# A Minibinder on a Tetratricopeptide Repeat Protein

The target is a tetratricopeptide repeat protein from Cytophagales.

Target sequence: MKQDNKILDKLFAQLQIAPSTPRIEAILTQIQNIWLNTENVEMNTLVRLGTESLSKGDYTDAINVFTQVVDKNPSFAEGWNKRATAFYLRGNYKAAIDDIQQTLDLENRHFGALAGLATIYSEIGDEYGVLGTLEKLYHIHPFQPKLKDQIEELRSRLN

Starting binder, the first template: MKDPFVDEEATKRAEKVMSKFGLTIDDLSDKELDKFFVVAEMFNAGEAEYIISEMLERILRRRKR

Predicted starting complex, target first:
Amino acid sequence: MKQDNKILDKLFAQLQIAPSTPRIEAILTQIQNIWLNTENVEMNTLVRLGTESLSKGDYTDAINVFTQVVDKNPSFAEGWNKRATAFYLRGNYKAAIDDIQQTLDLENRHFGALAGLATIYSEIGDEYGVLGTLEKLYHIHPFQPKLKDQIEELRSRLN
Amino acid sequence: MKDPFVDEEATKRAEKVMSKFGLTIDDLSDKELDKFFVVAEMFNAGEAEYIISEMLERILRRRKR
Repeated sequence: MKQDNKILDKLFAQLQIAPSTPRIEAILTQIQNIWLNTENVEMNTLVRLGTESLSKGDYTDAINVFTQVVDKNPSFAEGWNKRATAFYLRGNYKAAIDDIQQTLDLENRHFGALAGLATIYSEIGDEYGVLGTLEKLYHIHPFQPKLKDQIEELRSRLN
Repeated sequence: MKDPFVDEEATKRAEKVMSKFGLTIDDLSDKELDKFFVVAEMFNAGEAEYIISEMLERILRRRKR
């Protein structure tokens, strides 16, 4: 979607220079709305149903529904991202990481997927994975409180 | 790794939902909190708040206040 890429590029550039929390939140919300929005009613229905299953703790059902989403449109990064979350909540960290990689292959600036990946790496004790992921996140979205301090702390501890 | 990275915006969203139930981060286990934070990080704000509310209601129901 060429028009979406131009809009996203502008929003990410604004995120690089946003000085205040309300402005940052507005930019993030706009980006997330672009990522989530499909012009396909069937896709939107599947995403909603998978999210409902996930909210009820029916993670196997959520995975099955999000699999239909990514089978129907394998270029829809949010489909992979939501299935990754369902895999994580079910306790399958390897499948979650694999689906996050698909998300990032389609949208390398997906700050939600990067943040989630950092949390998963931290849970499994992979501190080098955490550091590398936080460095990517800082490049995309630098005005997160304490992110730079967390990176510096990790670099010092892992040195 | 007791203090893993947590997106501060995601943390605020999860804490906002918890406060509606009269809870703080000290009321939940580390594993429960990590799940809330991953949801808050990976989903849009409205989706995340909905999911976390449902997860929290199940946790409280199991605890039998």

Every structure and every change in binding described here is a computational model's prediction, not an observation.

## Helix 3 and the N-terminal loop

Trial 1 is the mutation E47W. In the template, E47 sits on the binder's helix 3 and forms a salt bridge with the target's K82. How would a large, neutral aromatic ring do in its place?

The variant scores far below the template, which stays as it was. The model no longer places the binder with confidence, so no new contacts can be read for W47. A likely reason is that tryptophan cannot supply the negative charge that answers K82.

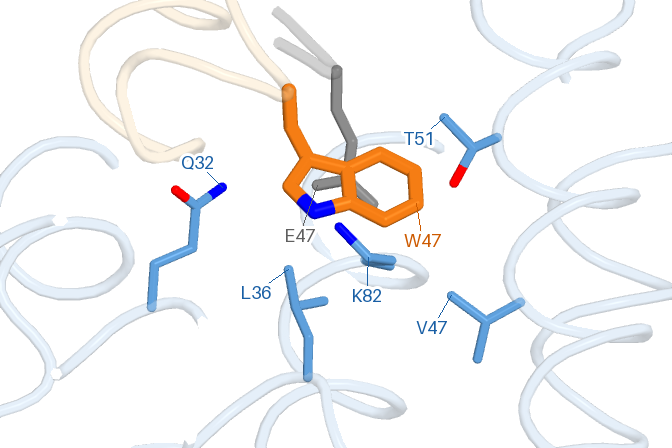
E47W, with the old side chain in gray, the new one in orange and the target's Q32, L36, V47, T51 and K82 in blue. Only one of the repeated predictions is pictured each time, with dashes for its possible hydrogen bonds; only those that persist from model to model count as bonds in the text.

Trial 2 is P4Q, in the loop that leads into the binder's helix 1. P4 makes only slight contact with the target's S122, so this position starts with little to lose.

The mutation leaves the predicted affinity about where it was, and P4 is kept. Q4 does rest more fully against S122, a polar side chain beside a polar residue. That added contact apparently counts for little in the prediction.

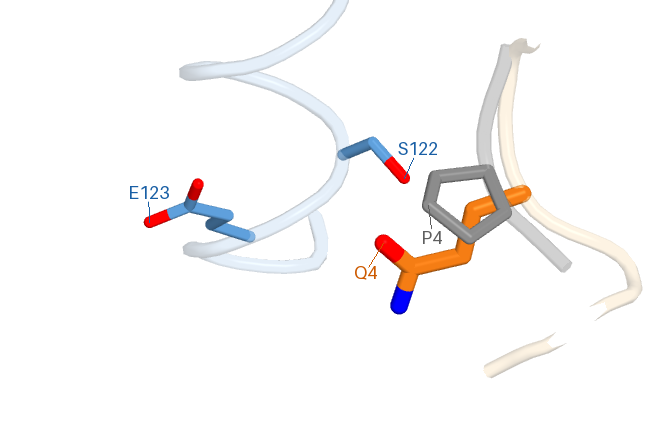
P4Q, drawn with the target's S122 and E123.

Trial 3 joins two mutations, E8D + E47Y. On helix 1, the binder's E8 packs against the target's P145 and K146 and forms a salt bridge with K146. On helix 3, E47 still pairs with the target's K82.

The pair is expected to reduce affinity severely, and the template does not change. The binder again has no reliable placement, so neither D8 nor Y47 can be assigned contacts. Y47 removes a charge, whereas D8 keeps one on a shorter side chain; the trial cannot divide the blame between them.

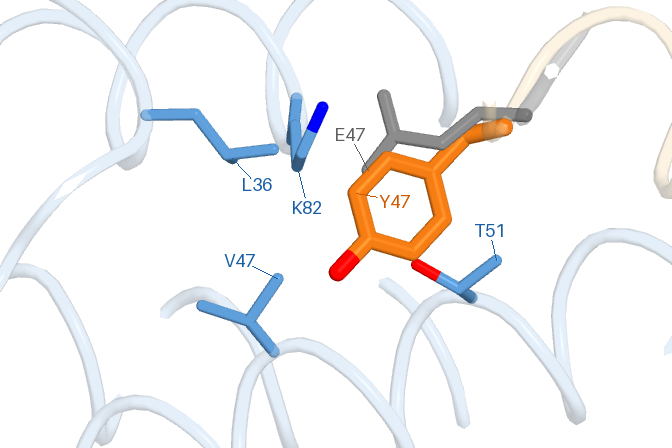
E47Y, drawn with the target's L36, V47, T51 and K82.

## Helix 2 and the loop after it

Trial 4 is K35T. K35 lies on the binder's helix 2, where it packs on the target's L89. Threonine is much shorter and carries no charge.

This variant falls far below the template and is dropped. The binder shifts on the target, and T35 now packs on T119 instead of L89. Elsewhere, the binder's V39 loses its packing on L89, D34 its contact with E123, and E41 its hydrogen bond to T119, while E9 gains contact with E25. Threonine is probably too short to replace lysine's long chain against L89.

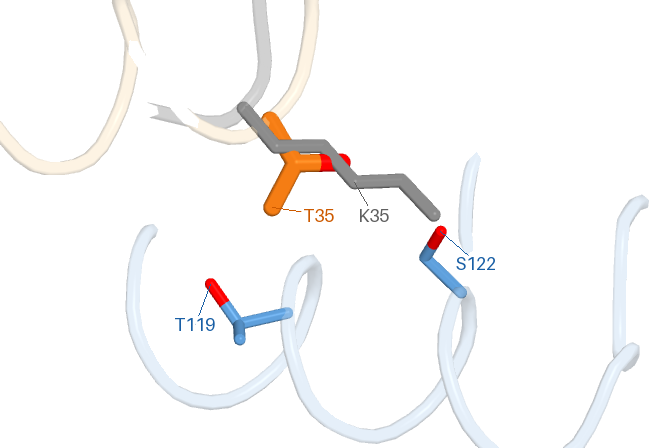
K35T, with the old binder laid onto the new pose and the target's T119 and S122 drawn.

Trial 5 is V38Y, also on helix 2. The binder's V38 is a compact hydrophobic residue that packs on the target's Y88 and T119. Tyrosine could offer more surface, but it also needs more room.

The model expects a large loss of affinity, so V38 remains in the template. It gives no dependable pose, and the contacts of Y38 are therefore unknown. The added bulk is the likeliest problem.

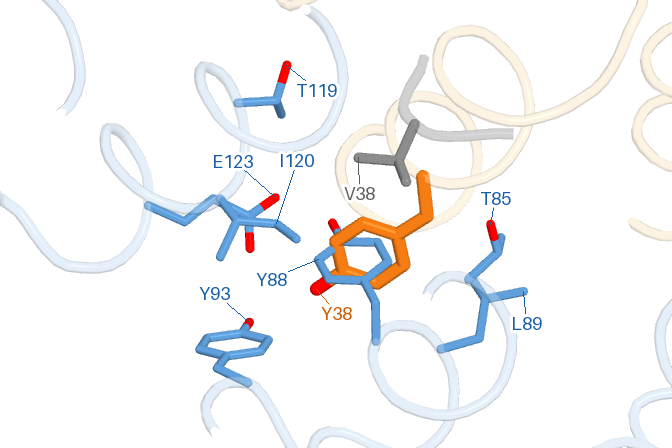
V38Y, laid onto the template's pose, with the target's T85, Y88, L89, Y93, T119, I120 and E123.

Trial 6 is N44S, in the loop between the binder's helices 2 and 3. N44 packs on the target's Q32. Serine is smaller but still polar.

Here the score hardly moves, and the template keeps N44. S44 packs on Q32 just as N44 did. Both residues are small and polar, which may be all that this spot requires.

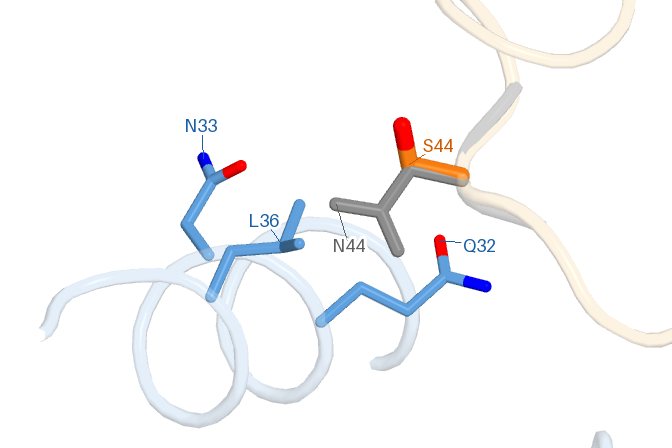
N44S, drawn with the target's Q32, N33 and L36.

## Along helix 3

Trial 7 is E47Y, this time without a second mutation. As before, the template's E47 forms a salt bridge with the target's K82, and tyrosine would replace that charge with a neutral ring.

On its own, the mutation scores far below the template and is not carried forward. No confident placement emerges for Y47. The result shows that E47Y is enough to cause a large predicted loss, so trial 3 says nothing clear about E8D. As with tryptophan, the missing negative charge is a plausible cause.

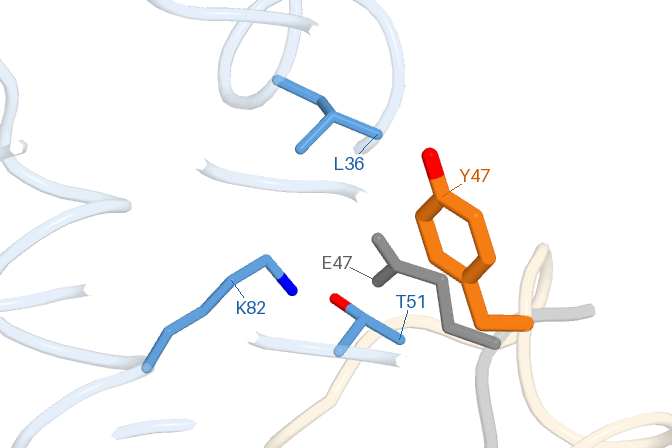
E47Y as a single mutation, drawn with the target's L36, T51 and K82.

Trial 8 is I51M, one turn further along the binder's helix 3. I51 packs on the target's T51, L54 and S55. Methionine is also hydrophobic, but longer and more flexible.

The swap is expected to reduce affinity, plainly though not drastically, and I51 stays. M51 touches the same three target residues, so the contacts do not explain the drop. Methionine's greater flexibility may carry a cost.

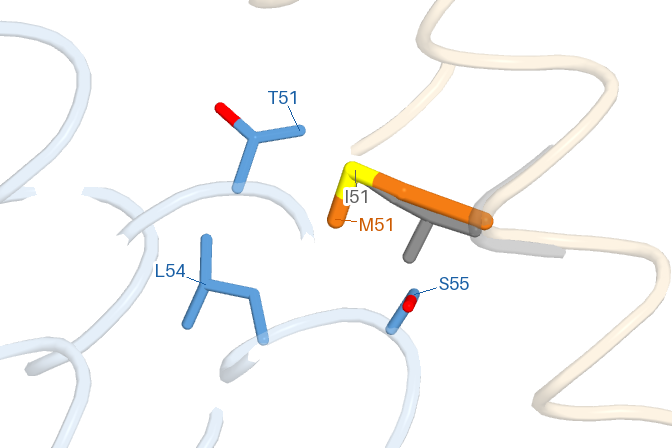
I51M, drawn with the target's T51, L54 and S55.

Trial 9 is Y50D + I51H, two neighbors on helix 3. The binder's Y50 packs on the target's S55, while I51 packs on T51, L54 and S55. Together the mutations replace an aromatic and an aliphatic side chain with two more polar ones.

Predicted affinity drops steeply, and both original residues are retained. The model cannot settle on a pose, leaving D50 and H51 without readable contacts. Loss of hydrophobic surface is a reasonable explanation, but the share of each mutation is unknown.

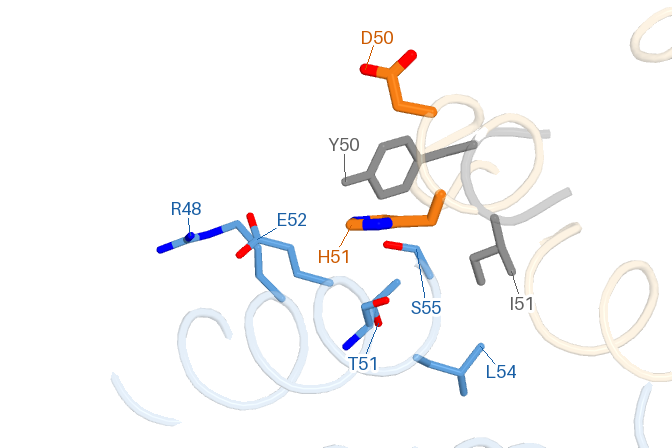
Y50D + I51H, laid onto the template's pose, with the target's R48, T51, E52, L54 and S55.

## The middle of helix 2 and both ends of the binder

Trial 10 is V38F. The template's V38 packs on the target's Y88 and T119. Phenylalanine is as large a ring as tyrosine's but lacks the hydroxyl, so it helps to separate size from polarity.

The variant ranks far below the template, and V38 is kept once more. As with V38Y, there is no trustworthy pose to inspect. Since the ring fails with or without a hydroxyl, size is the more likely difficulty.

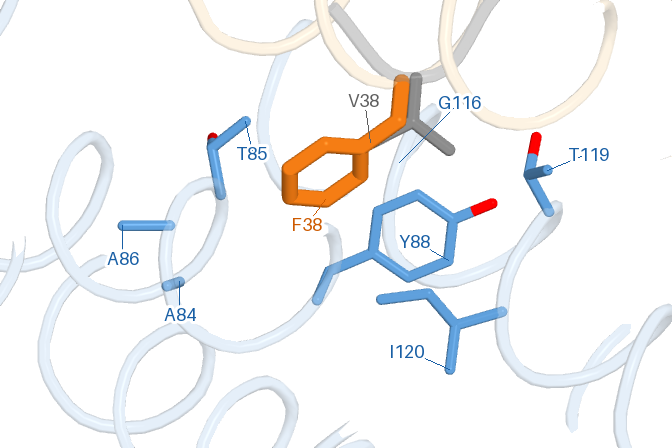
V38F, laid onto the template's pose, with the target's A84, T85, A86, Y88, G116, T119 and I120.

Trial 11 is F5R + I51M. In the N-terminal loop, the binder's F5 packs on the target's A115, A118, L134 and L137. I51, on helix 3, packs on the target's T51, L54 and S55.

The pair is expected to weaken binding greatly, and neither mutation is adopted. R5 leaves the hydrophobic group and makes only slight contact with Q150, while M51 keeps all three of its partners. I51M alone cost less in trial 8, so F5R probably adds harm of its own: a charged side chain is a poor substitute among alanines and leucines.

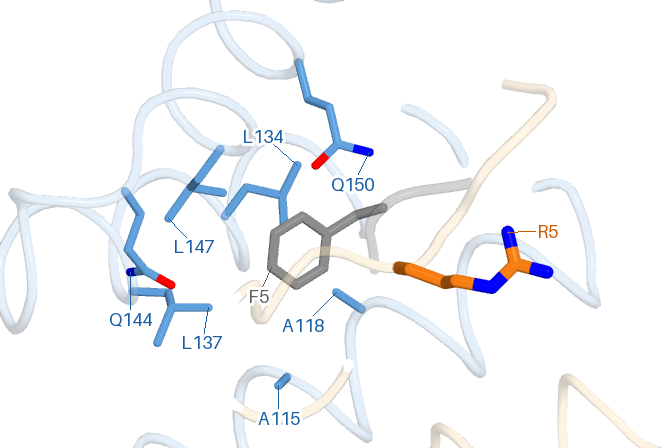
F5R, drawn with the target's A115, A118, L134, L137, Q144, L147 and Q150.

Trial 12 is E47D + M55Y, both on helix 3. The binder's E47 holds its salt bridge with the target's K82, and M55 has only slight contact with the target's S55 and L89. Aspartate keeps the negative charge at position 47 but is shorter than glutamate.

This combination also scores far below the template, which is unchanged. The binder's placement is uncertain, so the fate of the salt bridge cannot be read. Aspartate may not reach K82 well, but M55Y could equally be responsible.

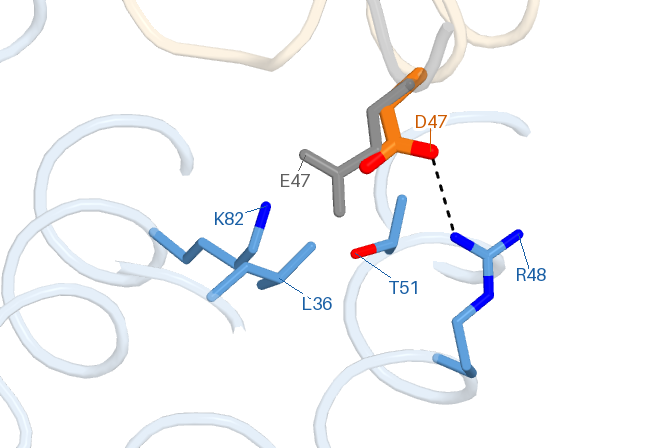
E47D, drawn with the target's L36, R48, T51 and K82.

## The N-terminal loop and the helices beside it

Trial 13 is P4K, back in the binder's N-terminal loop. P4 has slight contact with the target's S122, and glutamine there made no real difference. Lysine brings a positive charge.

P4K scores above the template and is expected to enhance affinity. It is carried forward, and the template now contains K4. The new side chain lies lightly against the target's S122, E123 and Q150. Nearby, the binder's F5 gains a backbone hydrogen bond to S122, and its M42 packs on T85. Attraction between K4 and the negative E123 is a likely benefit, one that neutral Q4 could not provide.

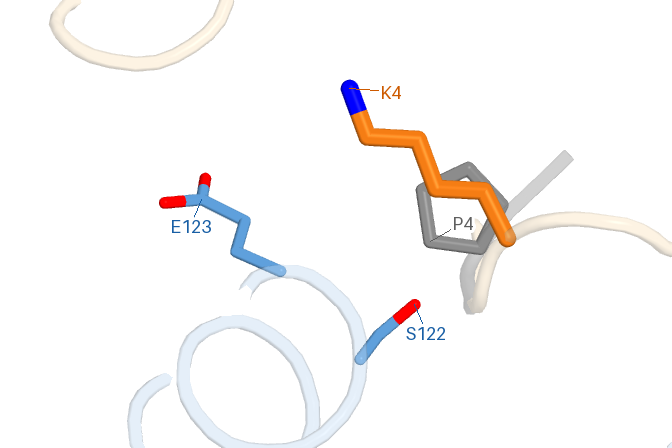
P4K, drawn with the target's S122 and E123.

Trial 14 is E41D, on helix 2 of the P4K template. The binder's E41 packs on the target's A115 and forms a hydrogen bond to T119. Aspartate has the same charge on a shorter side chain.

The variant ranks below the template by a plain margin, so E41 stays. D41 still packs on A115 but loses the bond to T119, probably because it is shorter. The N-terminal loop also loses contacts: F5 no longer packs on T119, and the backbone hydrogen bonds from F5 to S122 and from V6 to Q150 disappear.

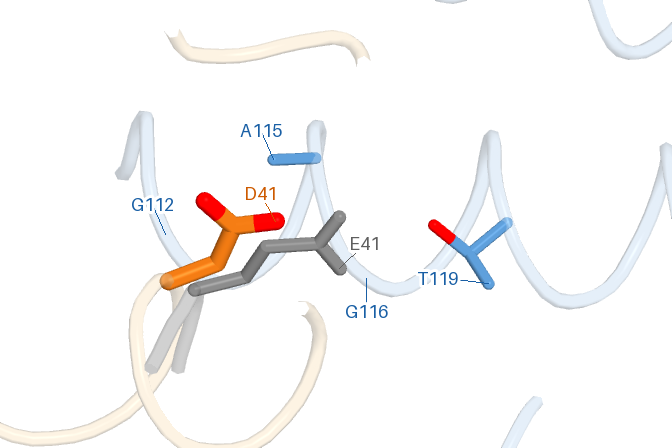
E41D, drawn with the target's G112, A115, G116 and T119.

Trial 15 is E9R + E41H. The binder's E9, on helix 1, has slight contact with the target's L28, H141, Q144 and P145. E41 is again the residue that packs on A115 and bonds to T119.

The two mutations together bring no clear change in predicted affinity, and the template is kept. R9 forms a salt bridge with the target's E25 and packs on E25 and L28. H41 retains A115 but loses the bond to T119. The new pairing of opposite charges may offset that loss, though neither mutation was tried alone.

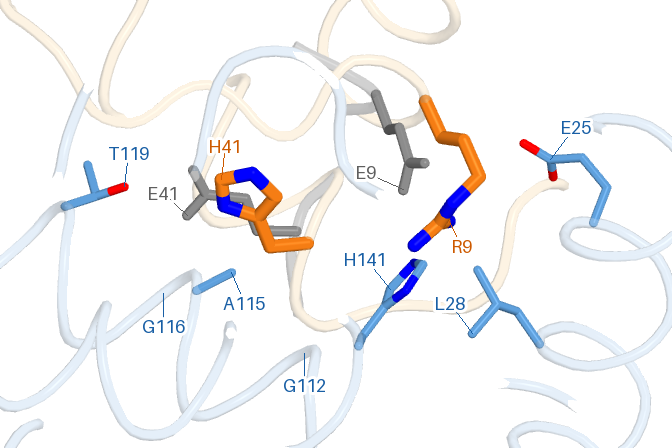
E9R + E41H, drawn with the target's E25, L28, G112, A115, G116, T119 and H141.

## Helix 2 and its neighboring loops

Trial 16 is D34Y + F43M. On helix 2, the binder's D34 lies near the target's E123, where two negative charges face each other. In the loop after that helix, F43 packs on the target's L54, K82 and T85.

The pair scores above the template and is expected to enhance affinity. Both mutations are carried forward alongside P4K. Y34 packs on T119, S122 and E123, while M43 holds the same three partners as F43. Removing the like charge and adding an aromatic surface could well help, but the gain belongs to the pair, since neither mutation was isolated. It comes despite the loss of the backbone hydrogen bonds from F5 and V6.

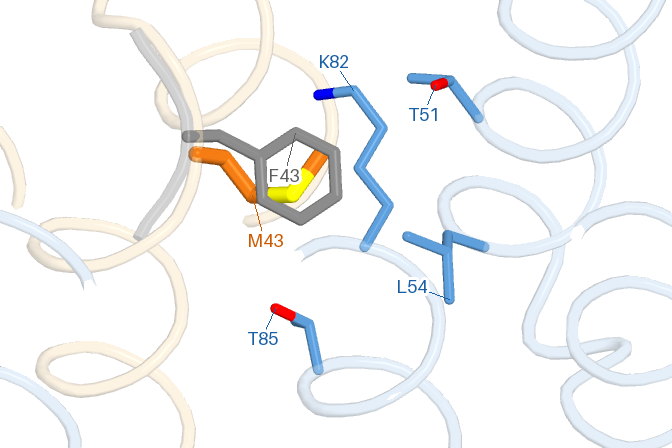
F43M, drawn with the target's T51, L54, K82 and T85.

Trial 17 is D7T + K35Y. D7, in the binder's N-terminal loop, has slight contact with the target's A115 and Q144. K35, on helix 2, packs on the target's Y88 and L89.

The pair falls far below the template, and both original residues remain. The binder adopts a different pose, in which T7 packs on the target's T21 and E25, and Y35 on A118, S122 and V130. Tyrosine's rigid ring may not fit where lysine's flexible chain did, but D7T changed at the same time.

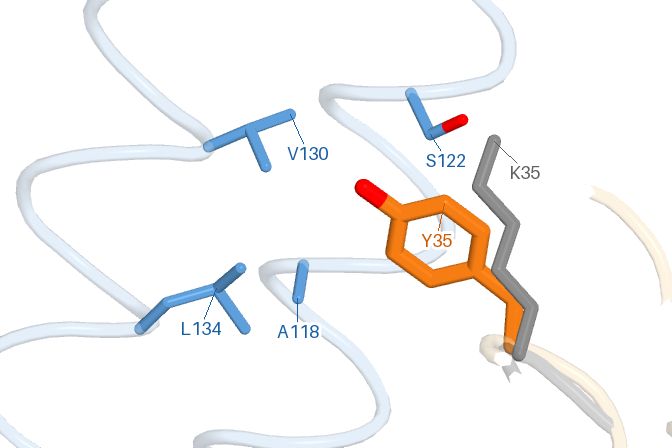
K35Y, with the old binder laid onto the new pose and the target's A118, S122, V130 and L134 drawn.

Trial 18 is V39M, on helix 2. The binder's V39 packs on the target's L89. Methionine preserves the hydrophobic character but has a longer side chain.

A large loss of affinity is predicted, and V39 stays. The model gives no confident pose, so M39's contacts remain unknown. The extra length is a possible cause, as polarity hardly changes.

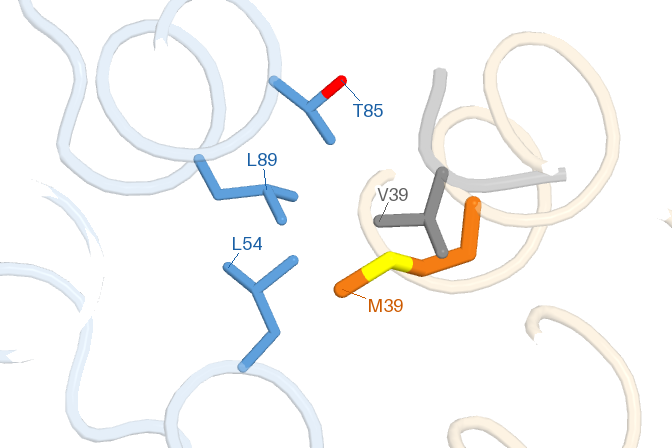
V39M, drawn with the target's L54, T85 and L89.

## What this target wants from a binder

The best design overall carries P4K + D34Y + F43M and is predicted to bind far better than the starting binder.

Best design: MKDKFVDEEATKRAEKVMSKFGLTIDDLSDKELYKFFVVAEMMNAGEAEYIISEMLERILRRRKR

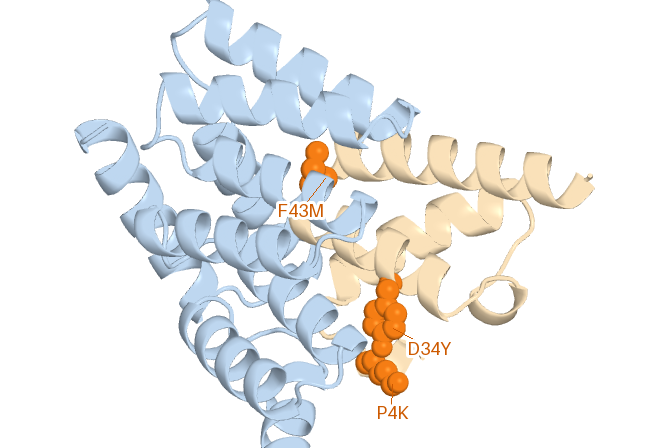
The whole complex, with the target in pale blue, the binder in pale orange and the side chains that differ from the start as orange spheres.

The predictions favor compact hydrophobic residues at the center of helix 2. V38 faces the target's Y88 and T119, and V39 faces L89; larger side chains did badly at both positions. Beside them, K35 is best left alone: threonine failed there, and so did tyrosine, though only together with D7T.

On helix 3, the favored residue at position 47 is glutamate, opposite the target's K82. Neutral aromatic rings are to be avoided, while the verdict on aspartate is clouded by M55Y. I51 suits the surface formed by T51, L54 and S55 better than methionine does. Making positions 50 and 51 polar together looks costly.

Near the target's E123, the predictions favor a positive charge at position 4. They also favor Y34 with M43 over D34 with F43, without showing which change matters more. F5 appears to need its hydrophobic character, although arginine was tried there only alongside I51M.

At position 41, glutamate is favored over aspartate, probably for its bond to T119. Histidine was tolerated only in company with E9R, whose salt bridge to E25 may have compensated. Position 44 is more forgiving, accepting either asparagine or serine against Q32.